Interviewer: The starting design is a 66-residue minibinder against nucleoside 2-deoxyribosyltransferase from the Terrabacteria group.

The target sequence is: MNKVYLAGPFFDDKQRERVSQVVSALKENKTIDGDNIYLPQDNQSEQYEQFSKPWQRAVYLADTRQVHRADVVVAILDYKDDEGNEPDSGTMFEVGMAVEARIPVILVQFEAGRVINLMLSESLTAFFDVNKNGLKNLSEYNFDILEEKLTENKIL

The binder starts as: MQRYERQALSKGSQEKLSAMFHEAGMDARERRAFLYRYDEVARERGIDTSEASEEEHDAIVAEVLQ

Modelled complex:
């Protein structure tokens, strides 16, 4: 069963709701170890004061270690609801780390019509558009097989 | 850097491969290598893996495992 690192922003209610919906879809997936979905938001260092330098280092090291231990990274493209709606830089850093480590990347998009950077579109294994049944399709996706599913979005 | 796209697999073939991967304890990298080799063998034999029979699937697997 596949271990998932779920990359995505979680700093406001809308962002956390997207994370929750992806978690639900992954827990329904028979090829995913539902007890082994890593959420960065759950990684708290209790040893150091939150947001202190040592805390920041501890969180970074723990999260990057979990990326490397994952069988697959599932990343949420969406961040803010502004006009550009650029992906979260921390999420993209984790995607880049996974790609370099040869860990498959699955991308989930909630808002339609986004232009996708060519480095991202060429490096991902599968793209799921929530507006095109993406969450249901993600729940049925065979993570043991990792069939490639390219985006139909415009590429930059 | 872009690799050629593997042919789609029938649901039956996917289920058999998933079971084999789990029994063998293959990690994600090993599974991907196997799947690319599987696709290569299927193409050499002229087999459409989206519609492959159980016999065709088993023959491909047997060759990949040689």
């Amino acid at each position: 069963m596949n271990k998932v690192y779920l990359a995505g922003p979680f700093f406001d209610d809308k962002q956390r709701e997207r994370v929750s919906q992806v978690v639900s879809a992954l827990k329904e997936n028979k090829t995913i170890d539902g007890d082994n979905i890593y959420l960065p938001q759950d990684n708290q260092s209790e040893q150091y004061e939150q947001f202190s330098k040592p805390w920041q280092r501890a969180v970074y090291l723990a999260d990057t270690r979990q990326v490397h231990r994952a069988d697959v990274v599932v990343a949420i493209l969406d961040y803010k609801d502004d006009e550009g709606n650029e992906p979260d830089s921390g999420t993209m850093f984790e995607v880049g780390m996974a790609v370099e480590a040869r860990i498959p990347v699955i991308l989930v998009q909630f808002e339609a019509g986004r232009v996708i950077n060519l480095m991202l579109s060429e490096s991902l294994t599968a793209f799921f558009d929530v507006n095109k049944n993406g969450l249901k399709n993600l729940s049925e996706y065979n993570f043991d097989i990792l069939e490639e599913k390219l985006t139909e979005n415009k590429i930059l | 850097m872009q690799r050629y796209e593997r042919q789609a697999l029938s649901k039956g073939s996917q289920e058999k491969l998933s079971a084999m991967f789990h029994e063998a304890g293959m990690d994600a990298r090993e599974r991907r290598a196997f799947l690319y080799r599987y696709d290569e063998v299927a193409r050499e034999r002229g087999i459409d893996t989206s519609e492959a029979s159980e016999e065709e699937h088993d023959a491909i697997v047997a060759e990949v495992l040689q």

How does it sit?

Designer: Two helices and a loop face a site made mostly of target loops. The binder's Q14, L17 and L35 gather around target I145, while its S18, H22 and R31 hydrogen-bond to target D144. Binder R6, R29 and R32 bond to the target's backbone. These structures, and every verdict on whether binding rises, falls or holds, come from computation rather than measurement.

Interviewer: What happens with H22Y and R32F?

Designer: The pair is predicted to be harmful. H22 in helix 1 hydrogen-bonds to target D144, and R32 in helix 2 bonds to the backbone of target R102 while resting on P104. Phenylalanine cannot make that bond, but the mutant has no reliable placement, so neither mutation can be singled out.

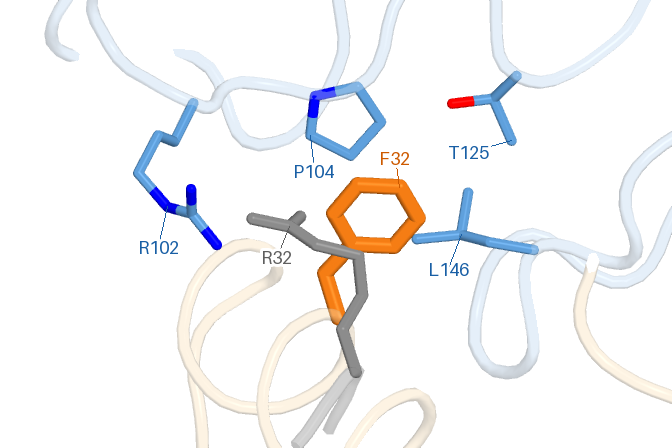
R32F near target R102, P104, T125 and L146, with the old side chain gray, the new one orange and target residues blue. Dashes in these pictures mark polar contacts in a single prediction; the description keeps to bonds found in a majority of the models.

Interviewer: And A8V with Q14H?

Designer: Predicted affinity is lower than for the start. Loop residue A8 only grazes target E147, whereas Q14 in helix 1 lies against target I145. A rigid histidine ring may fit there less well than flexible glutamine, though the new contacts are uncertain.

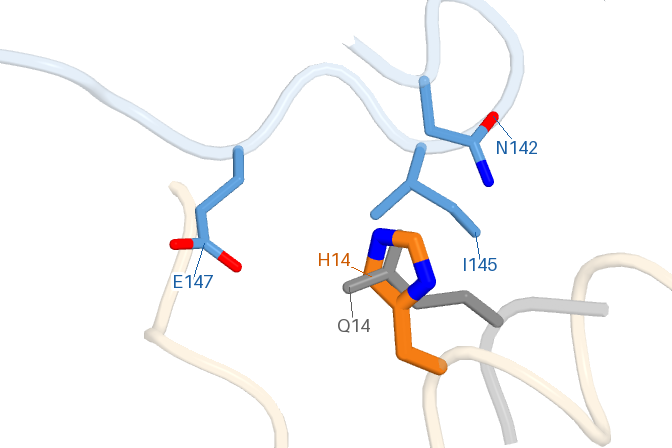
Q14H beside target N142, I145 and E147.

Interviewer: What about Q14E and H22R?

Designer: The modelled interaction gets weaker, with no dependable pose. These helix 1 positions originally meet target I145 and D144, respectively. Glutamate brings negative charge toward an acidic loop, and arginine may not reproduce histidine's hydrogen-bond geometry. Either could contribute.

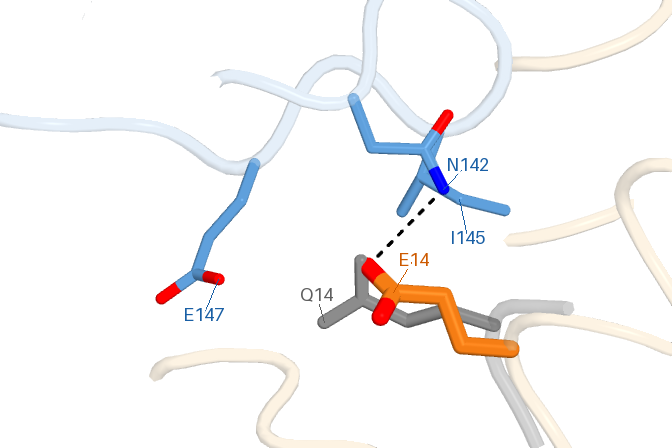
Q14E with target N142, I145 and E147.

Interviewer: How do S10T and R45K fare?

Designer: They are predicted to be harmless, leaving things about level. Neither loop position 10 nor position 45 in helix 2 steadily touches the target, before or after. Binder R6 and R29 lose their bonds to the target's backbone at no evident net cost. The start remains the current lead.

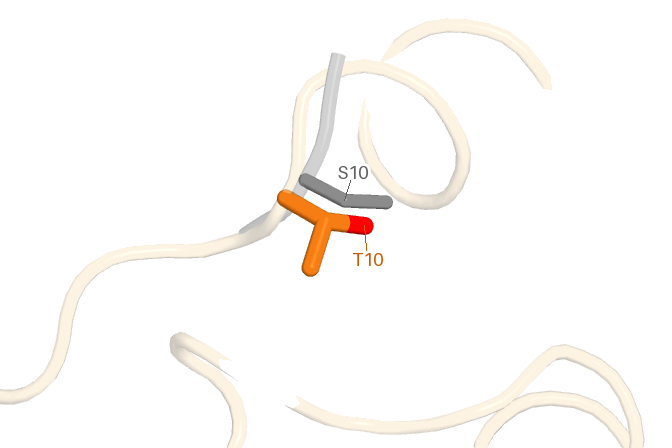
S10T, with no target residue close enough to draw.

Interviewer: What does L35V do alone?

Designer: It is predicted to stabilize the complex. Valine at this helix 2 position keeps leucine's contact with target I145. Elsewhere, binder R31 gains a salt bridge with target D144, and binder R29 loses its bond to the backbone of target A101. The shorter side chain may let the helix settle more comfortably against the loop. This mutant becomes the current lead.

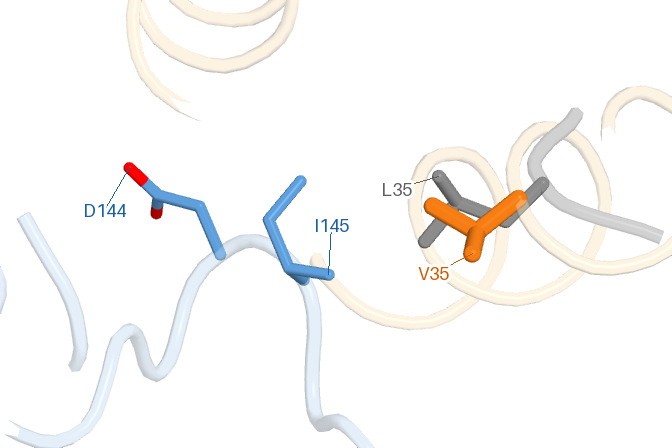
L35V next to target D144 and I145.

Interviewer: Suppose A8P, S18T and R32F are added to that.

Designer: Predicted affinity is much lower, and the binder cannot be placed with confidence. In the current lead, S18 in helix 1 hydrogen-bonds to target N142 and D144, R32 rests on target P104, and A8 brushes target E147. Threonine's extra methyl could disturb those bonds, but proline and phenylalanine are suspects too.

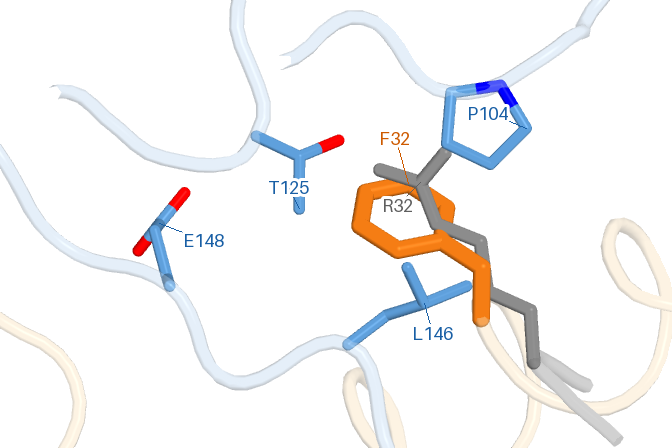
R32F among target P104, T125, L146 and E148.

Interviewer: And A8P, R29W and R32F?

Designer: This mutant is far inferior by the score. R29 has no steady partner in the current lead, while R32 touches target P104. Two flexible, positive side chains on helix 2 become bulky rings, but without a trustworthy pose the contacts do not explain the drop.

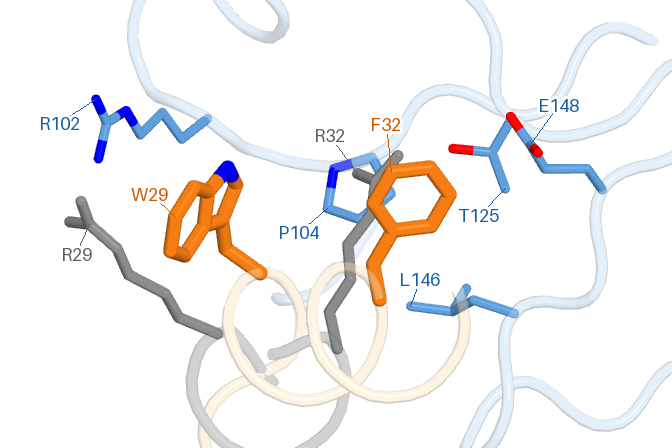
R32F and R29W with target R102, P104, T125, L146 and E148.

Interviewer: What about just S18T and R29W?

Designer: Together they are predicted to destabilize the complex severely. One alters the serine that bonds to target N142 and D144, and the other adds a large ring at a position with no steady contact. No clear arrangement emerges to show what either new residue does.

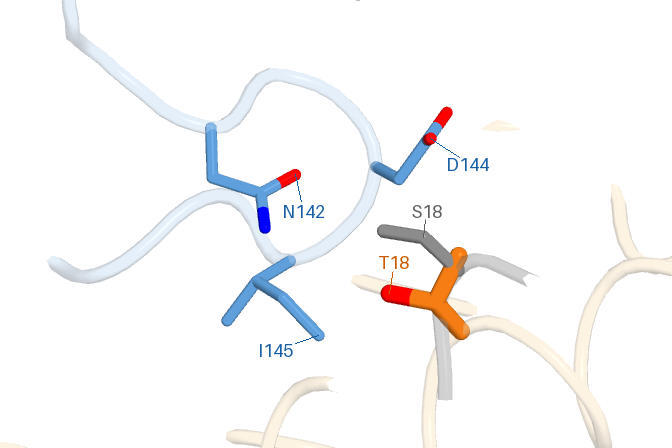
S18T beside target N142, D144 and I145.

Interviewer: How does the set A8P, H22Y and R32F compare?

Designer: The modelled interaction is much weaker than the current lead's. The set replaces the histidine bonded to target D144 and the arginine lying on target P104, and proline restricts the binder's loop. The resulting placement is too uncertain to separate these effects.

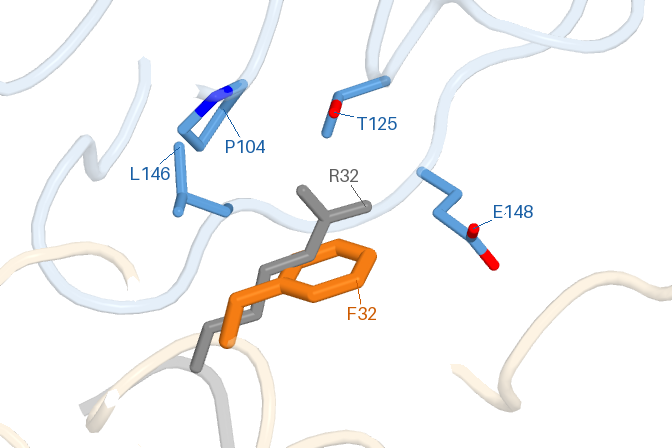
R32F near target P104, T125, L146 and E148.

Interviewer: And S18T, R29W and R32F together?

Designer: Predicted affinity is higher, and all three join L35V in the current lead. The binder shifts. W29 now lies against target R102, and F32 leaves arginine's spot on target P104 for T125, L146 and E148. T18 still touches target D144 but lacks serine's hydrogen bonds. Binder A28 gains contact with target P104, and binder R31 trades its salt bridge for bonds to the backbone of target F143 and D144. Binder R6 loses its bonds to the target's backbone.

Only R32F separates this mutant from the S18T and R29W pair, so phenylalanine matters here, although every earlier mutant containing it loses ground. The three mutations probably support the shifted pose jointly.

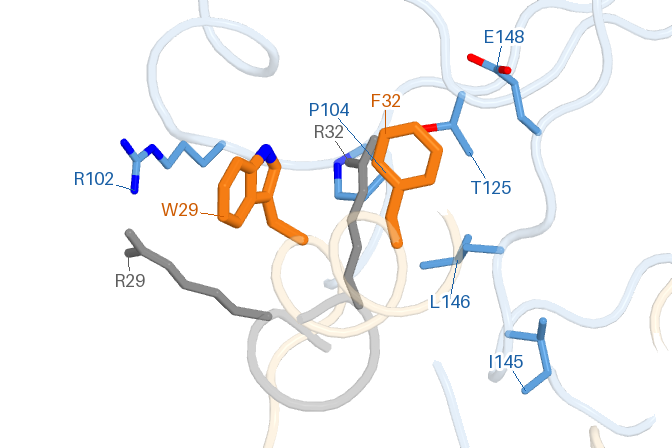
R32F and R29W with target R102, P104, T125, I145, L146 and E148.

Interviewer: From there, what do R6L, L9Y and V35I do?

Designer: They are predicted to be very harmful. Leucine cannot keep the salt bridge from loop residue R6 to target E148. Tyrosine enlarges L9, which skims target E147, and isoleucine adds bulk where V35 meets target I145. Lost charge pairing and crowding are both plausible, but no firm pose supports either.

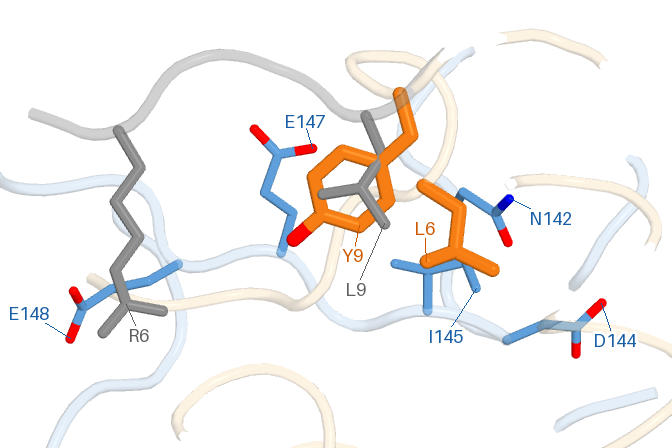
R6L and L9Y laid onto the earlier design's pose, near target N142, D144, I145, E147 and E148.

Interviewer: What about A59E?

Designer: Predicted affinity is essentially unchanged. This position is in helix 3, where neither alanine nor glutamate keeps a contact with the target, which probably explains why the added charge matters little. It is not carried forward.

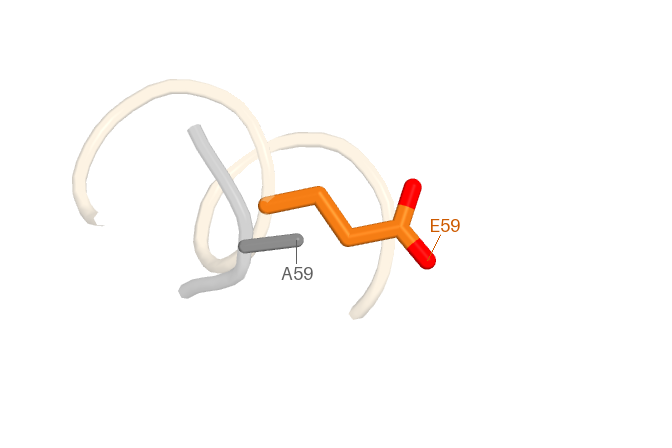
A59E, with no target residue within drawing range.

Interviewer: And A28I with F32L?

Designer: The modelled interaction gets far weaker. In helix 2, I28 touches target D71 and P104 as alanine does. L32 keeps target L146 and picks up P104, but gives up T125 and E148. Although the binder's loop gains contacts, its R31 loses target D144 and its V35 loses target I145. Extra bulk at 28, the missing ring at 32, or both may ease helix 2 away from those central residues.

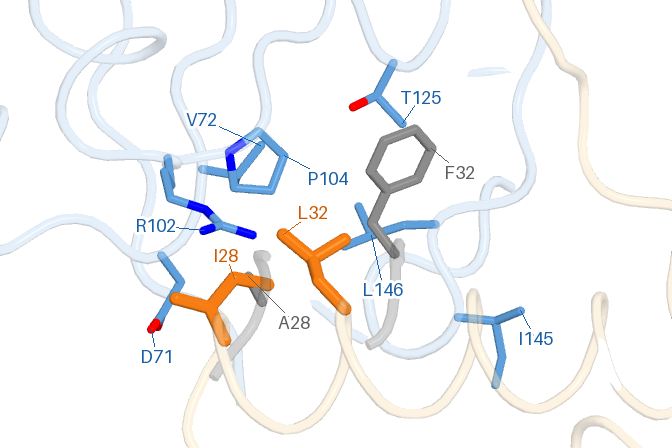
F32L and A28I among target residues including D71, P104, T125 and L146.

Interviewer: How do R3K and V35L turn out?

Designer: By the score, the mutant is greatly inferior, and its position is unresolved. Loop residue R3 hardly reaches target L150, and lysine preserves its charge. V35L restores the longer side chain against target I145. The earlier L35V result makes leucine the likelier cause, though this pair does not isolate it.

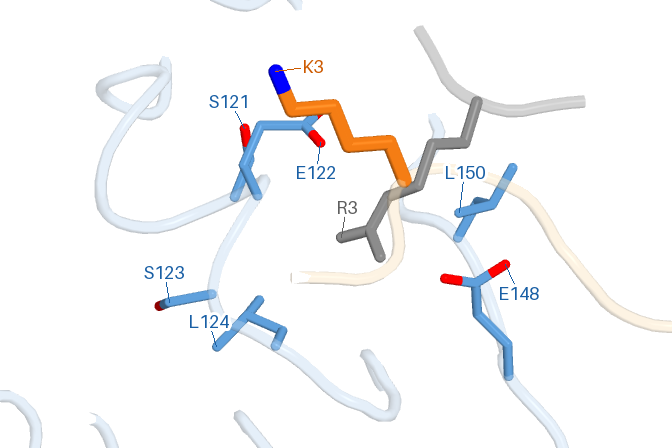
R3K laid onto the earlier design's pose, near target residues including E122, E148 and L150.

Interviewer: What about A28L and F32T?

Designer: They are predicted to destabilize the complex greatly. Leucine needs more room than A28 occupies against target D71 and P104, while small, polar threonine is unlikely to span target T125, L146 and E148 as F32 does. That reading rests on the old contacts, since the new ones cannot be trusted.

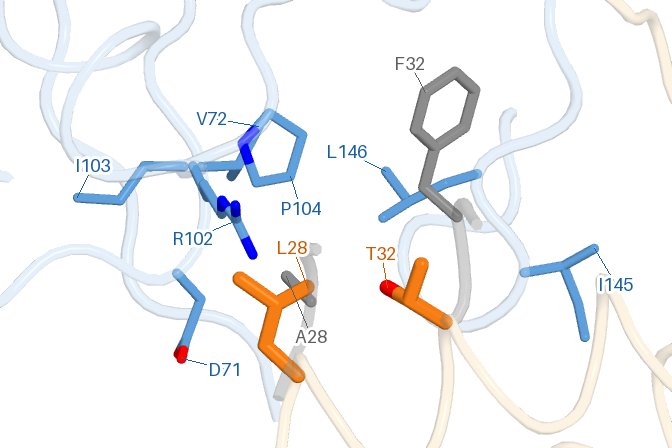
A28L and F32T with target residues including D71, R102, P104 and L146.

Interviewer: And L17F by itself?

Designer: Predicted affinity falls sharply. L17 in helix 1 sits against target I145, and with phenylalanine the binder finds no convincing fit. Both side chains are hydrophobic, so the trouble is probably the ring's size and shape.

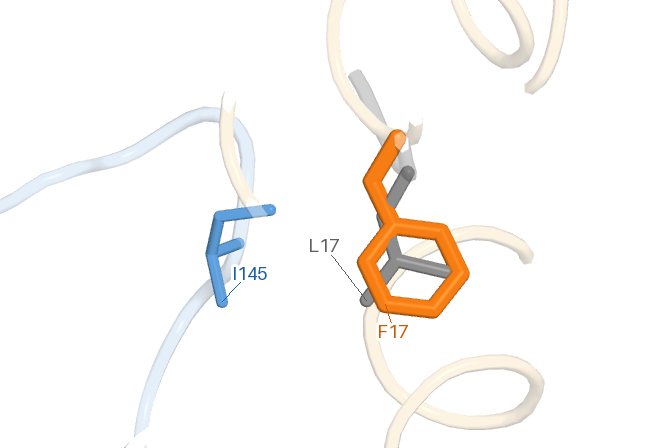
L17F beside target I145.

Interviewer: What happens with A8P and H22Y?

Designer: The pair is predicted to be helpful, and both enter the current lead. H22 has no steady contact in the shifted pose, whereas Y22 lies against target D144 and hydrogen-bonds to it, plausibly through its longer reach. P8 only brushes target E147, as alanine does, though it may stiffen the loop. The contacts point toward tyrosine, but neither mutation appears alone. Both also occur in losing mutants, so the background seems to matter.

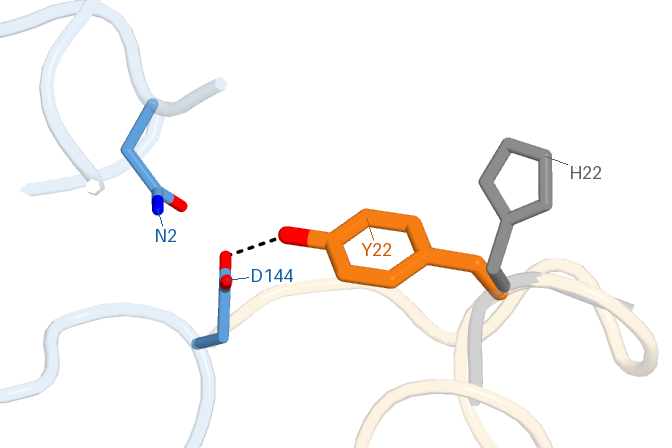
H22Y with target N2 and D144.

Interviewer: What does F21Y do?

Designer: It makes the modelled interaction much weaker. F21 in helix 1 presses on target I145, and the tyrosine mutant has no well-defined pose. The only addition is a hydroxyl, which may be crowded or lack a hydrogen-bond partner in this nonpolar cluster.

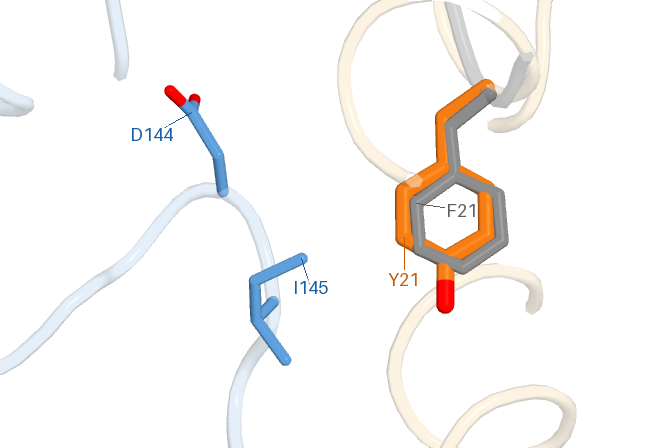
F21Y near target D144 and I145.

Interviewer: And W29M with R31H?

Designer: That combination is predicted to be highly harmful. W29 covers target R102 and P104, while R31 hydrogen-bonds to target N2 and the backbone of F143 and D144. Methionine lacks the broad ring, and histidine is probably too short for that network. With the mutant's placement in doubt, their shares are unknown.

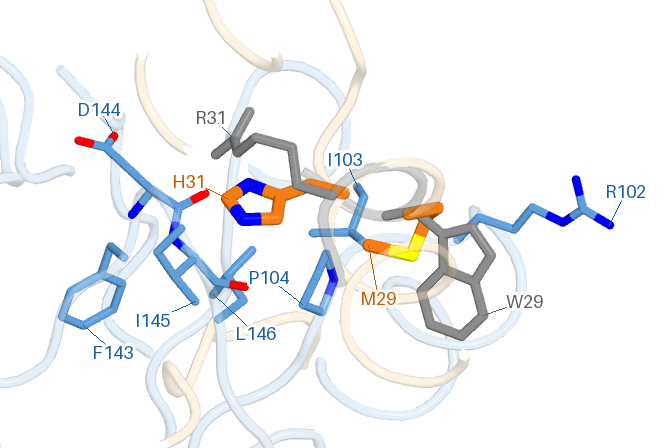
R31H and W29M laid onto the earlier design's pose, near target residues including R102, P104, F143 and D144.

Interviewer: Which design is best overall?

Designer: The one carrying A8P, S18T, H22Y, R29W, R32F and L35V. It is far superior to the start by the score, and its interface is predicted with confidence.

Its sequence is: MQRYERQPLSKGSQEKLTAMFYEAGMDAWERFAFVYRYDEVARERGIDTSEASEEEHDAIVAEVLQ

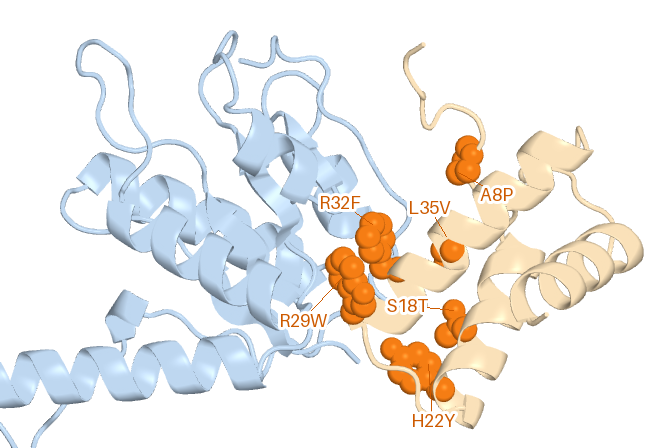
The whole final complex, with the target pale blue, the binder pale orange and side chains that differ from the start as orange spheres.

Interviewer: What does this target want from a binder?

Designer: The predictions favor a closely fitted nonpolar cluster around target I145, made of binder L17, F21 and a compact V35, with Q14 alongside bonding to target N142. Around target D144, they favor T18 for contact and long hydrogen-bond donors, Y22 and R31. On helix 2, they favor a small A28 against target D71 and P104, a broad W29 over target R102 and P104, and an aromatic F32 on target T125 and L146. T18, W29 and F32 are best treated as a set, since mutants with only part of it all fare worse.

The predictions disfavor phenylalanine at 17, a hydroxyl on the ring at 21 and a larger side chain at 35. They also disfavor enlarging 28 while shrinking 32, or giving up W29 and R31 together. The changes at 10, 45 and 59, which lack steady target contacts, leave predicted binding about where it is.